# Reshaping an antibody Fv against a YciI family protein

The surface this binder covers on its target, a YciI family protein from Solirubrobacterales, combines a helical stretch, neighbouring strands and short loops. Charged side chains lie among hydrophobic ones. None of these binders has been made or assayed, so every structure and outcome here is a prediction.

Target sequence: MFVLSLTYIVDLEEVDRVRDDHLAWISTQYEAGRFIASGPKVPRTGGVILAKAMPRDELDEVIASDPFTREGIATYNVAQFTATTTADELAALQERV

Starting design: VH: QVQLVQSGAEVKKPGSSVKVSCKASGGSIRYYPISWVRQAPGQGLEWMGWIIISDGKTNYAQKFQGRVIITADESSNTAYMELNSLKSEDTAVYYCAKQGPLWTYEDSPSPEGAFDIWGQGTMVTVSS VL: DIVLTQTPLSLPVSLGDQASISCRSSQSVEQLHLGTVLHWYLQKPGQSPKLLIYKVSNRASGVPDRFSGSGSGTDFTLKISRVEAEDLGVYFCSQSRFPRWTTFGAGTKLELK

Structure prediction before any mutation:
Amino acid sequence: MFVLSLTYIVDLEEVDRVRDDHLAWISTQYEAGRFIASGPKVPRTGGVILAKAMPRDELDEVIASDPFTREGIATYNVAQFTATTTADELAALQERV
Amino acid sequence: QVQLVQSGAEVKKPGSSVKVSCKASGGSIRYYPISWVRQAPGQGLEWMGWIIISDGKTNYAQKFQGRVIITADESSNTAYMELNSLKSEDTAVYYCAKQGPLWTYEDSPSPEGAFDIWGQGTMVTVSS
Amino acid sequence: DIVLTQTPLSLPVSLGDQASISCRSSQSVEQLHLGTVLHWYLQKPGQSPKLLIYKVSNRASGVPDRFSGSGSGTDFTLKISRVEAEDLGVYFCSQSRFPRWTTFGAGTKLELK
Repeated sequence: MFVLSLTYIVDLEEVDRVRDDHLAWISTQYEAGRFIASGPKVPRTGGVILAKAMPRDELDEVIASDPFTREGIATYNVAQFTATTTADELAALQERV
Repeated sequence: QVQLVQSGAEVKKPGSSVKVSCKASGGSIRYYPISWVRQAPGQGLEWMGWIIISDGKTNYAQKFQGRVIITADESSNTAYMELNSLKSEDTAVYYCAKQGPLWTYEDSPSPEGAFDIWGQGTMVTVSS
Repeated sequence: DIVLTQTPLSLPVSLGDQASISCRSSQSVEQLHLGTVLHWYLQKPGQSPKLLIYKVSNRASGVPDRFSGSGSGTDFTLKISRVEAEDLGVYFCSQSRFPRWTTFGAGTKLELK
């Protein structure tokens, strides 16, 4: 699984100009079943996305297609982890080692 | 590995136009900014502008605004640069270049903001 | 626009010499939360430019460790600890601040004495 930490690299005026396109992209990734949870950081410096396991070359294409990366609005820091333990209601996300 | 392959050398007369192509192979570049950079003989590098192939959005250097048109064909993974009203000072090698990804895995650094892949260049000669 | 001033414009060397190339920017090249967007390219004779160093000090893939970059603020330096024949060519510094994009220095030609 992946933790995608999105951080804005431009002023909030530039972020807001692209925000609707970014949210449409978010919806597309949820419909594809790739994203588990996401939301804005507190304070508003970016966002966090929790993504299901996938090959890194697939995730690269997903991140590349984000309007925020295409237009130079934000950068991602990506942590990959193995979800060996989950809450009971999230057992379907558990990864075997 | 992604490679950028450009169209062949061209000889043009003053006042005409040139259109140079830049085709990617070995991977997708449809979401990355593709820049055009020129180099006159014995001179430095000059950034002209970029395009994102997937949506056709462009950004032009002020010096070239109104003279350069950068376009793309997403189905062929190709970017184009058209320079109009050519003058002898437009004689140069024209490069396309891909910007590196704006994401970093914790275990590998990323060339964010840099041009990580360049085309071979296209010589455009403008002579009377 | 951010102007990058390289010195020297020509650097004659013997093989095995240490070489040092300076790049000074007219404005800050710090990008919010991305770091310092100052890069170096090498253009060997008859070739396209190739990325050498990105974000001041990070070597691109396949670049030997005899290349190092440093600097802060508006002053940046590329060093070659021991010049080899394959290092000859023109070195360009570059900045990529958003939303106004790339400018280049004028280049430094590394050539044999």

Binder residues carry H: for the heavy chain or L: for the light chain, and unprefixed residues belong to the target. Numbering runs sequentially along each chain, following no antibody scheme. Each step is built on the running best and compared with it, beginning with the starting design.

## Step 1: H:leucine 102 to serine, H:aspartate 107 to glycine

Problem: In CDR-H3, H:Leu102 rests on Thr69 and makes backbone hydrogen bonds with Thr75 and Tyr76, while H:Asp107 forms a salt bridge with Arg56. Do these replacements reduce predicted affinity?

Solution: Yes, modelled affinity falls sharply. Serine only grazes those residues, and glycine has no lasting contact. The loop probably suffers from losing its backbone pairing and a charge partner together.

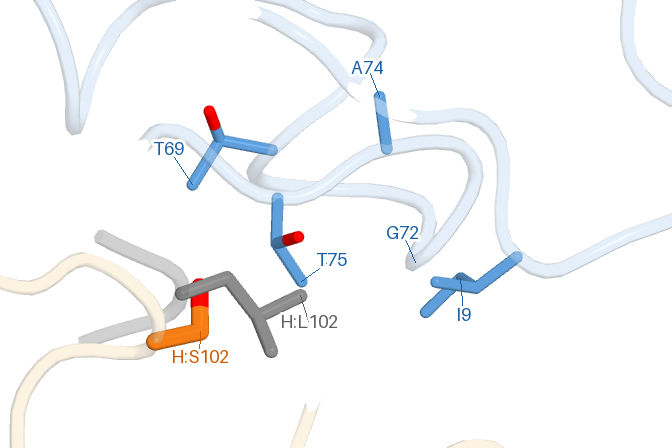
H:Leu102 to serine near Thr69 and Thr75, with the old side chain gray, the new one orange and target residues blue. Dashes in these pictures mark polar contacts in a single prediction; the discussion ignores those that don't recur across predictions.

## Step 2: H:isoleucine 52 to arginine, H:serine 54 to asparagine

Problem: In CDR-H2, H:Ile52 lies against Arg70, which H:Ser54 just brushes. Do these replacements impair predicted binding?

Solution: Yes, the model has binding impaired. H:Arg52 gains a salt bridge with Glu71 and a hydrogen bond to the Arg70 backbone, while asparagine adds little. The new positive charge sits close to that of Arg70, and repulsion may outweigh the gains.

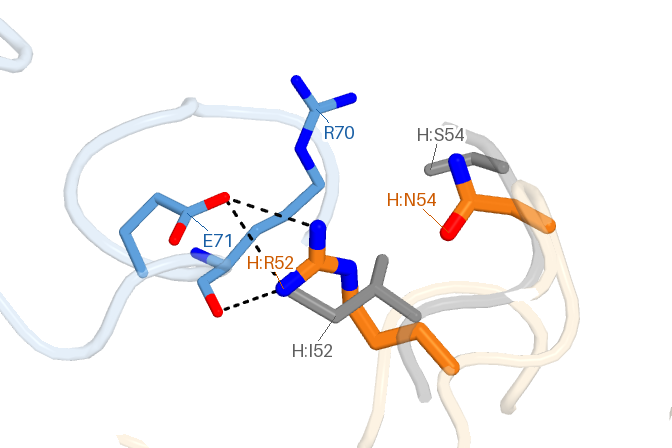
H:Ile52 to arginine and H:Ser54 to asparagine, beside Arg70 and Glu71.

## Step 3: H:serine 28 to aspartate, H:aspartate 107 to arginine

Problem: H:Ser28 in CDR-H1 skims Glu61, and H:Asp107 pairs with Arg56. What is the binding outcome?

Solution: A large predicted reduction, with no reliable bound arrangement. Each replacement would bring a charge near a like charge on the target, a plausible cause.

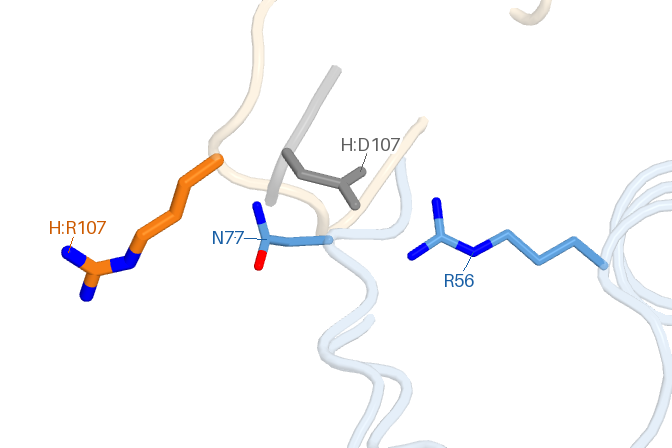
H:Asp107 to arginine near Arg56 and Asn77, with the variant overlaid on the earlier pose.

## Step 4: H:aspartate 107 to tryptophan, L:leucine 32 to isoleucine

Problem: H:Asp107 pairs with Arg56, and L:Leu32 in CDR-L1 covers Ile9 and Val10. How do these replacements rate?

Solution: Most likely harmful to computed binding. Tryptophan finds no stable partner, and isoleucine keeps Ile9 but loses Val10. The extra bulk apparently cannot make up for the missing salt bridge and reduced packing.

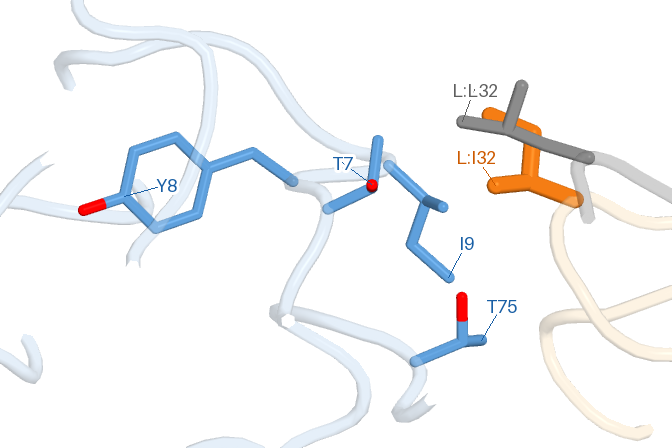
L:Leu32 to isoleucine near Tyr8 and Ile9, with the old binder overlaid on the new pose.

## Step 5: H:arginine 30 to proline, H:tyrosine 31 to glycine

Problem: In CDR-H1, H:Arg30 grazes Glu61, while H:Tyr31 spreads over Glu61, Ala64, Ser65 and Arg70. What is the predicted effect?

Solution: Negative, and strongly so. Proline makes no lasting contact, glycine hardly reaches Ala64, and H:Tyr32 also leaves Ala64. Removing the ring probably uncovers the helix, and both replacements could alter the loop's shape.

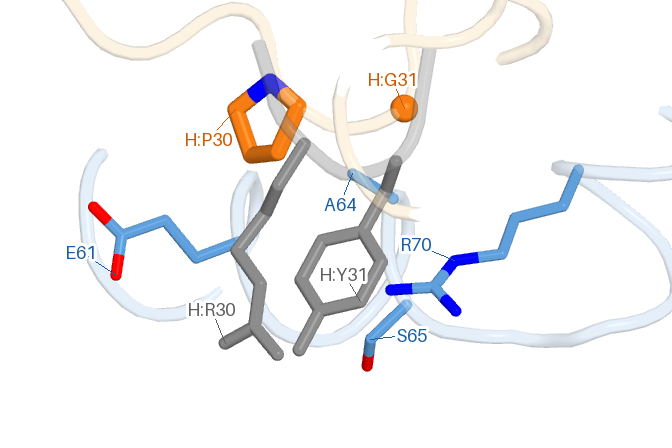
H:Arg30 to proline and H:Tyr31 to glycine, near Glu61, Ala64, Ser65 and Arg70.

## Step 6: H:leucine 102 to histidine, L:leucine 32 to histidine

Problem: H:Leu102 meets Thr69, Thr75 and Tyr76, and L:Leu32 covers Ile9 and Val10. Does the variant bind more or less avidly?

Solution: Far less avidly, by prediction. H:His102 holds Thr75 but loses Thr69 and the backbone bond with Tyr76. L:His32 scarcely touches Ile9, and L:His33 loses its bond to the Tyr8 backbone. Polar rings may fit these leucine sites poorly.

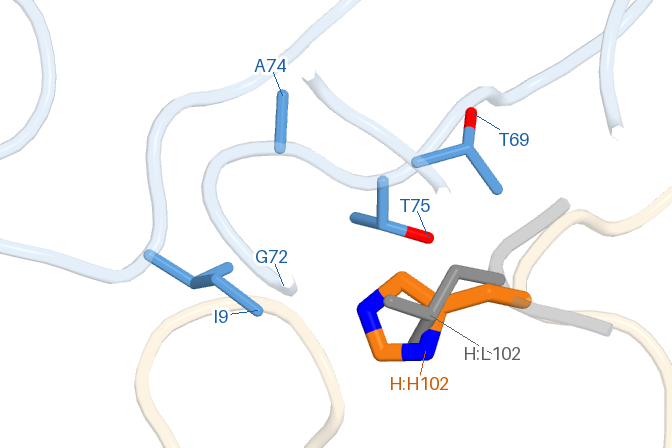
H:Leu102 to histidine among Ile9, Thr69 and Thr75.

## Step 7: H:leucine 102 to valine, H:tyrosine 105 to tryptophan

Problem: H:Leu102 pairs with the target's strand. H:Tyr105 nestles among Phe2, Arg56, Leu59 and Val78 and hydrogen-bonds to Asp60. Do these replacements reduce predicted affinity?

Solution: Yes, it drops steeply, and the model finds no convincing complex. Tryptophan is larger and lacks the hydroxyl, while valine is shorter than leucine. Either change could unseat the loop.

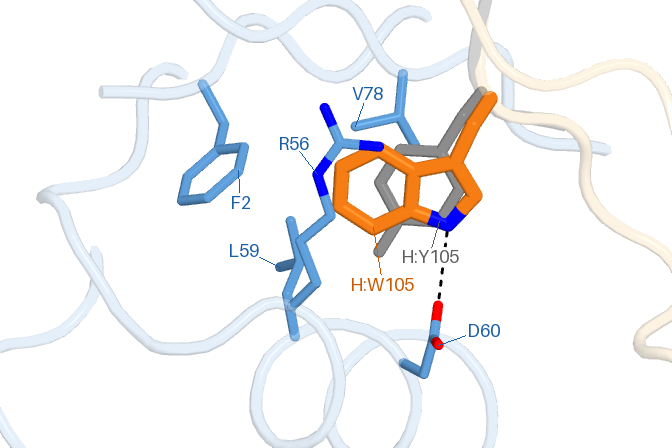
H:Tyr105 to tryptophan among Phe2, Arg56, Leu59, Asp60 and Val78.

## Step 8: H:tryptophan 103 to leucine, H:tyrosine 105 to isoleucine

Problem: H:Trp103 lies against Asp60, Ile63, Ala64 and Tyr76, and H:Tyr105 occupies the neighbouring site. Both hydrogen-bond to Asp60. Do aliphatic replacements impair predicted binding?

Solution: Yes, modelled binding is severely impaired. Leucine keeps only Ile63 and isoleucine only Arg56. Both bonds to Asp60 vanish, as does the H:Asp107 salt bridge, despite extra packing by H:Leu102. Hydrophobicity alone seems insufficient here.

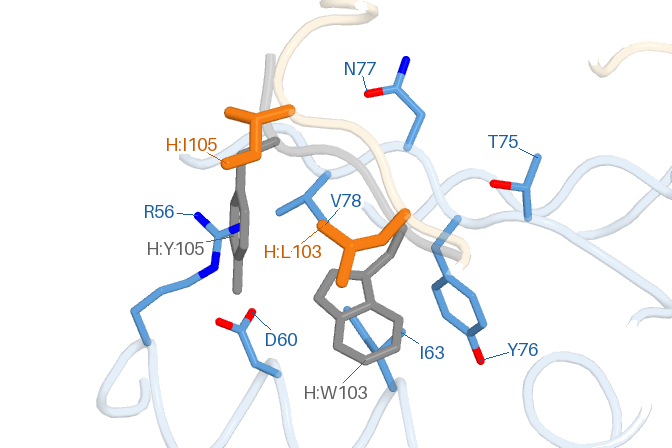
H:Trp103 to leucine and H:Tyr105 to isoleucine, near Arg56, Asp60, Ile63 and Tyr76.

## Step 9: H:tyrosine 31 to phenylalanine, H:leucine 102 to tyrosine

Problem: H:Tyr31 spans the helix from Glu61 to Arg70, and H:Leu102 rests on Thr69 while pairing with the strand. What is the binding outcome?

Solution: A large computed reduction. Phenylalanine loses Arg70 but keeps the other helix contacts, and H:Tyr102 keeps the backbone bonds but loses Thr69. These modest changes do not fully explain the fall.

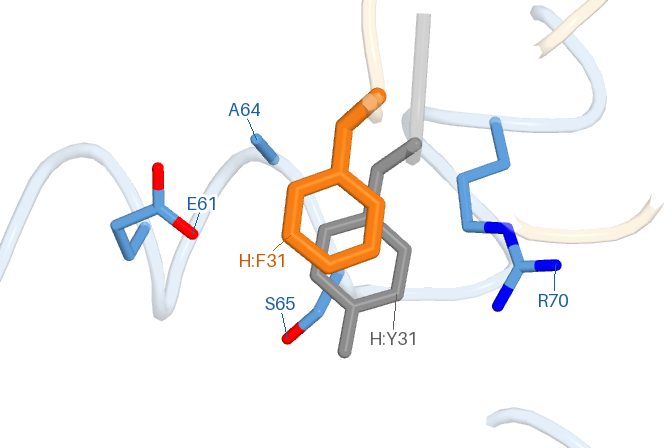
H:Tyr31 to phenylalanine against Glu61, Ala64, Ser65 and Arg70.

## Step 10: H:glutamate 112 to aspartate, L:phenylalanine 98 to isoleucine

Problem: H:Glu112 in CDR-H3 hydrogen-bonds to Thr75, and L:Phe98 in CDR-L3 sits on Ile9 and Gly72. How do these replacements rate?

Solution: Harmful, most likely, to predicted binding. Isoleucine retains both partners, but aspartate has none, and H:Leu102 slips off Thr69. Aspartate keeps the charge yet is probably too short to reach Thr75.

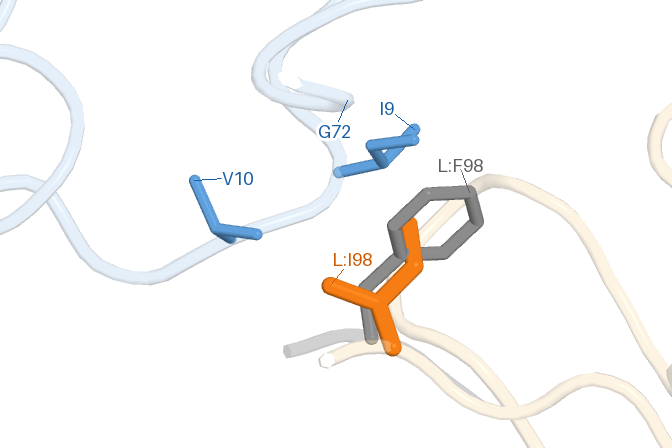
L:Phe98 to isoleucine beside Ile9, Val10 and Gly72.

## Step 11: H:serine 54 to phenylalanine, H:aspartate 55 to tyrosine

Problem: H:Ser54 just brushes Arg70, and H:Asp55 forms a salt bridge with it. What is the predicted effect?

Solution: Positive, and this pair becomes the running best. H:Phe54 covers Glu61, Ala64 and Ser65. H:Tyr55 lies against Ala64 and Arg70 and hydrogen-bonds to the Ala64 backbone. H:Tyr31 gives up Ser65 and Arg70 but bonds to Glu61, which also gains a salt bridge with H:Arg30. Broad aromatic cover of the helix appears to be worth more than the exposed ion pair it displaces.

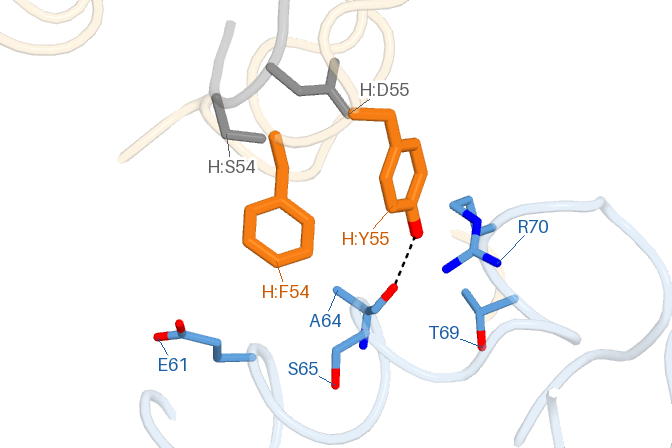
H:Ser54 to phenylalanine and H:Asp55 to tyrosine near Glu61, Ala64 and Arg70, with the old binder overlaid on the new pose.

## Step 12: H:serine 108 to aspartate, L:leucine 34 to arginine

Problem: H:Ser108 in CDR-H3 skims Arg56, and L:Leu34 in CDR-L1 now only grazes Ile9 and Thr75. Does the variant bind more or less avidly?

Solution: More avidly, the model suggests, so both replacements carry forward. L:Arg34 settles on Ile9, while aspartate stays at the fringe of Arg56. L:Arg100 gains hydrogen bonds to the Thr69 and Arg70 backbone, though L:Leu32 loses its packing and L:His33 its bond to Tyr8. The new bonds, or a looser attraction to Arg56, may explain the gain.

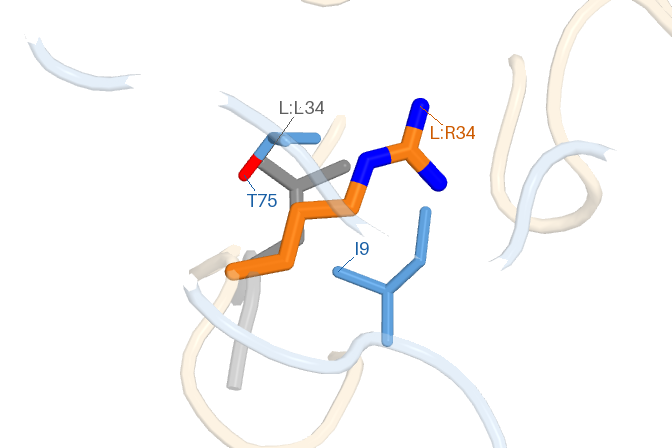
L:Leu34 to arginine beside Ile9 and Thr75.

## Step 13: H:aspartate 107 to glutamate, L:proline 99 to valine

Problem: H:Asp107 pairs with Arg56, and L:Pro99 in CDR-L3 lightly touches Ile9 and Gly72. Do these replacements reduce predicted affinity?

Solution: Yes, computed affinity decreases. Glutamate loses the salt bridge, although H:Asp108 takes it over. Valine has no lasting contact, and L:Gln31, L:His33 and L:Arg100 each lose an interaction. Proline may have been helping to position the light-chain loops.

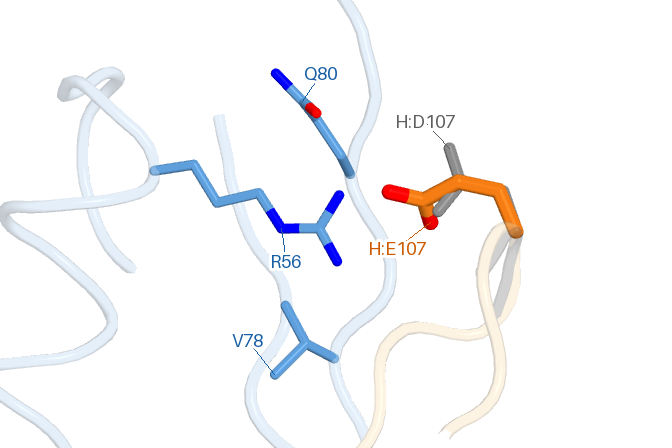
H:Asp107 to glutamate near Arg56, Val78 and Gln80.

## Step 14: H:tyrosine 31 to asparagine, H:lysine 57 to leucine

Problem: H:Tyr31 hydrogen-bonds to Glu61 and lies against Glu61 and Ala64. H:Lys57 in CDR-H2 forms a salt bridge with Glu71. Do these replacements impair predicted binding?

Solution: Yes, modelled binding is greatly impaired. Asparagine keeps the hydrogen bond and Ala64 but no longer packs against Glu61. Leucine loses the salt bridge and hardly reaches Arg70. H:Phe54 leaves Ser65 and L:Arg100 loses both backbone bonds, suggesting a wider loosening along the helix.

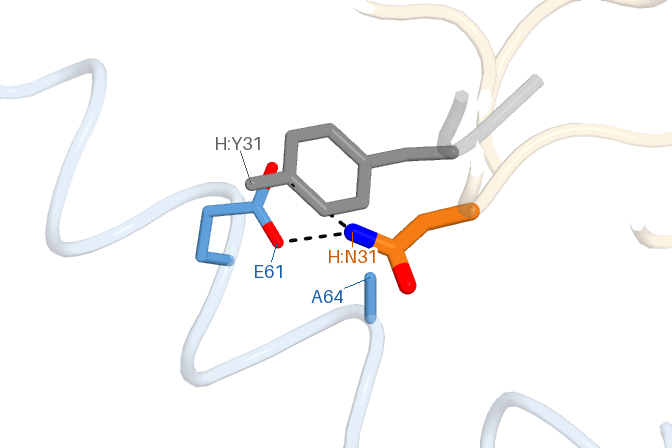
H:Tyr31 to asparagine beside Glu61 and Ala64.

## Step 15: H:phenylalanine 54 to aspartate, H:tryptophan 103 to phenylalanine

Problem: H:Phe54 covers Glu61, Ala64 and Ser65. H:Trp103 bonds to Asp60 and also meets Ile63, Ala64, Thr69 and Tyr76. What is the binding outcome?

Solution: A large predicted reduction. H:Asp54 pairs with Arg70, but the bonds from H:Arg30, H:Tyr31 and H:Tyr55 to the helix disappear. H:Phe103, lacking the indole nitrogen, loses the Asp60 bond, along with Ala64 and Thr69. The new salt bridge seems poor compensation.

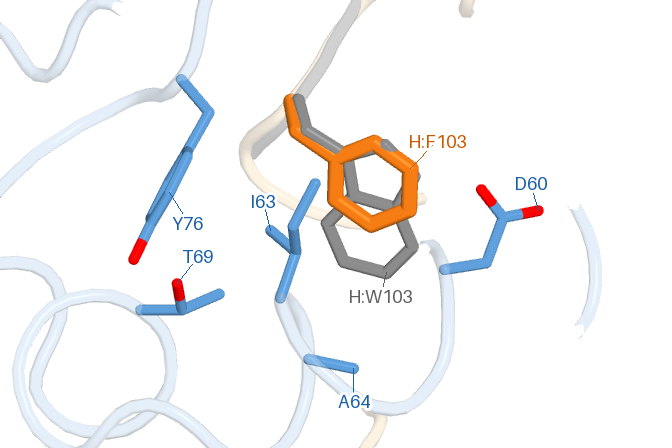
H:Trp103 to phenylalanine among Asp60, Ile63, Ala64, Thr69 and Tyr76.

## Step 16: H:tyrosine 105 to methionine, L:glutamine 31 to phenylalanine

Problem: H:Tyr105 sits among Arg56, Leu59 and Val78 and bonds to Asp60. L:Gln31 in CDR-L1 touches Ile9 and bonds to its backbone. How do these replacements rate?

Solution: Very harmful to predicted binding, with no dependable pose. Neither new side chain can supply the old hydrogen bond, which may be the cause.

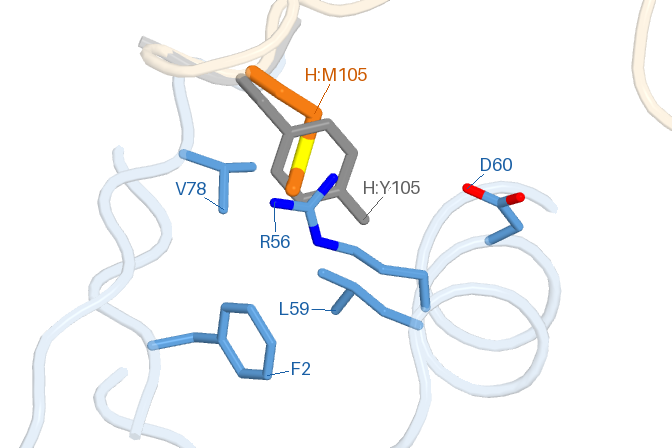
H:Tyr105 to methionine near Arg56, Leu59, Asp60 and Val78.

## Step 17: H:lysine 57 to leucine, L:threonine 36 to proline

Problem: H:Lys57 pairs with Glu71, and L:Thr36 in CDR-L1 has no lasting target contact. What is the predicted effect?

Solution: Positive, and both replacements join the running best. Leucine trades the salt bridge for packing against Arg70. Proline stays off the target, yet L:Leu32 regains Ile9 and Val10 and L:Arg34 adds Thr75, while L:Gln31 loses its hydrogen bond. Proline may steady that loop. The same leucine appears in step 14, so that loss may owe more to H:Asn31, though neither step isolates a replacement.

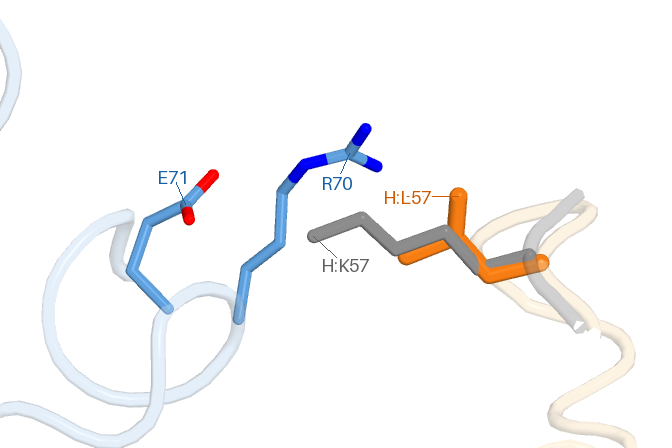
H:Lys57 to leucine beside Arg70 and Glu71.

## Step 18: H:tryptophan 103 to glutamine, H:tyrosine 105 to tryptophan

Problem: H:Trp103 and H:Tyr105 both bond to Asp60 and pack between helix and strand. Does the variant bind more or less avidly?

Solution: Far less avidly, by prediction, and no trustworthy complex emerges. Glutamine can donate a hydrogen bond but lacks the broad ring, and tryptophan may not fit the tyrosine's site.

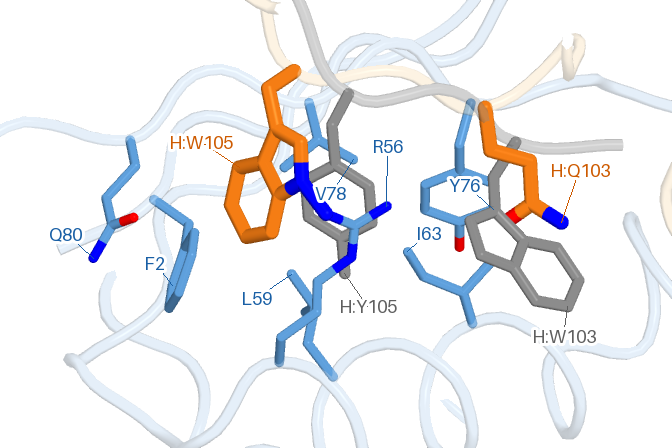
H:Trp103 to glutamine and H:Tyr105 to tryptophan, near Arg56, Leu59, Ile63 and Tyr76.

## The resulting design

The overall best is the design from step 17, which combines H:Phe54, H:Tyr55, H:Leu57, H:Asp108, L:Arg34 and L:Pro36. Its predicted binding is far better than that of the starting design, and its interface is modelled with confidence.

Final design: VH: QVQLVQSGAEVKKPGSSVKVSCKASGGSIRYYPISWVRQAPGQGLEWMGWIIIFYGLTNYAQKFQGRVIITADESSNTAYMELNSLKSEDTAVYYCAKQGPLWTYEDDPSPEGAFDIWGQGTMVTVSS VL: DIVLTQTPLSLPVSLGDQASISCRSSQSVEQLHRGPVLHWYLQKPGQSPKLLIYKVSNRASGVPDRFSGSGSGTDFTLKISRVEAEDLGVYFCSQSRFPRWTTFGAGTKLELK

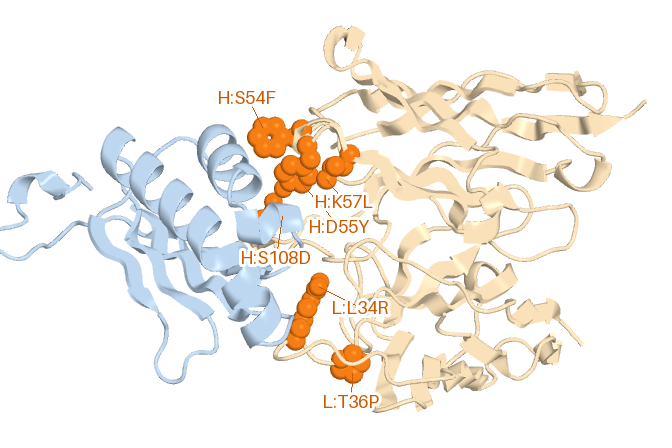
The whole final complex, with the target pale blue, the binder pale orange and side chains that differ from the start as orange spheres.

## What this target wants

Because the replacements come in pairs, preferences at single positions remain inferences. The predictions favor a CDR-H3 that pairs its backbone with Tyr76 and Val78 through H:Leu102, H:Thr104 and H:Glu106. They favor H:Trp103 and H:Tyr105 as aromatic hydrogen-bond donors to Asp60, and a short acidic side chain at H:107 facing Arg56. Every variant that alters H:102, H:103, H:105 or H:107 fares worse.

Along the helix from Glu61 to Arg70, the predictions favor aromatic cover from H:Tyr31, H:Phe54 and H:Tyr55, with H:Arg30 pairing with Glu61 and H:Leu57 lying against Arg70. On the light chain, they favor L:Leu32 and the long L:Arg34 around Ile9, prolines at L:36 and L:99, and L:Arg100 bonding to the target's backbone.

They disfavor positive charge beside Arg56 or Arg70, smaller side chains in place of the helix-facing rings, and the assumption that a similar residue will do the same job. A salt bridge at the rim can be given up when packing grows in its place.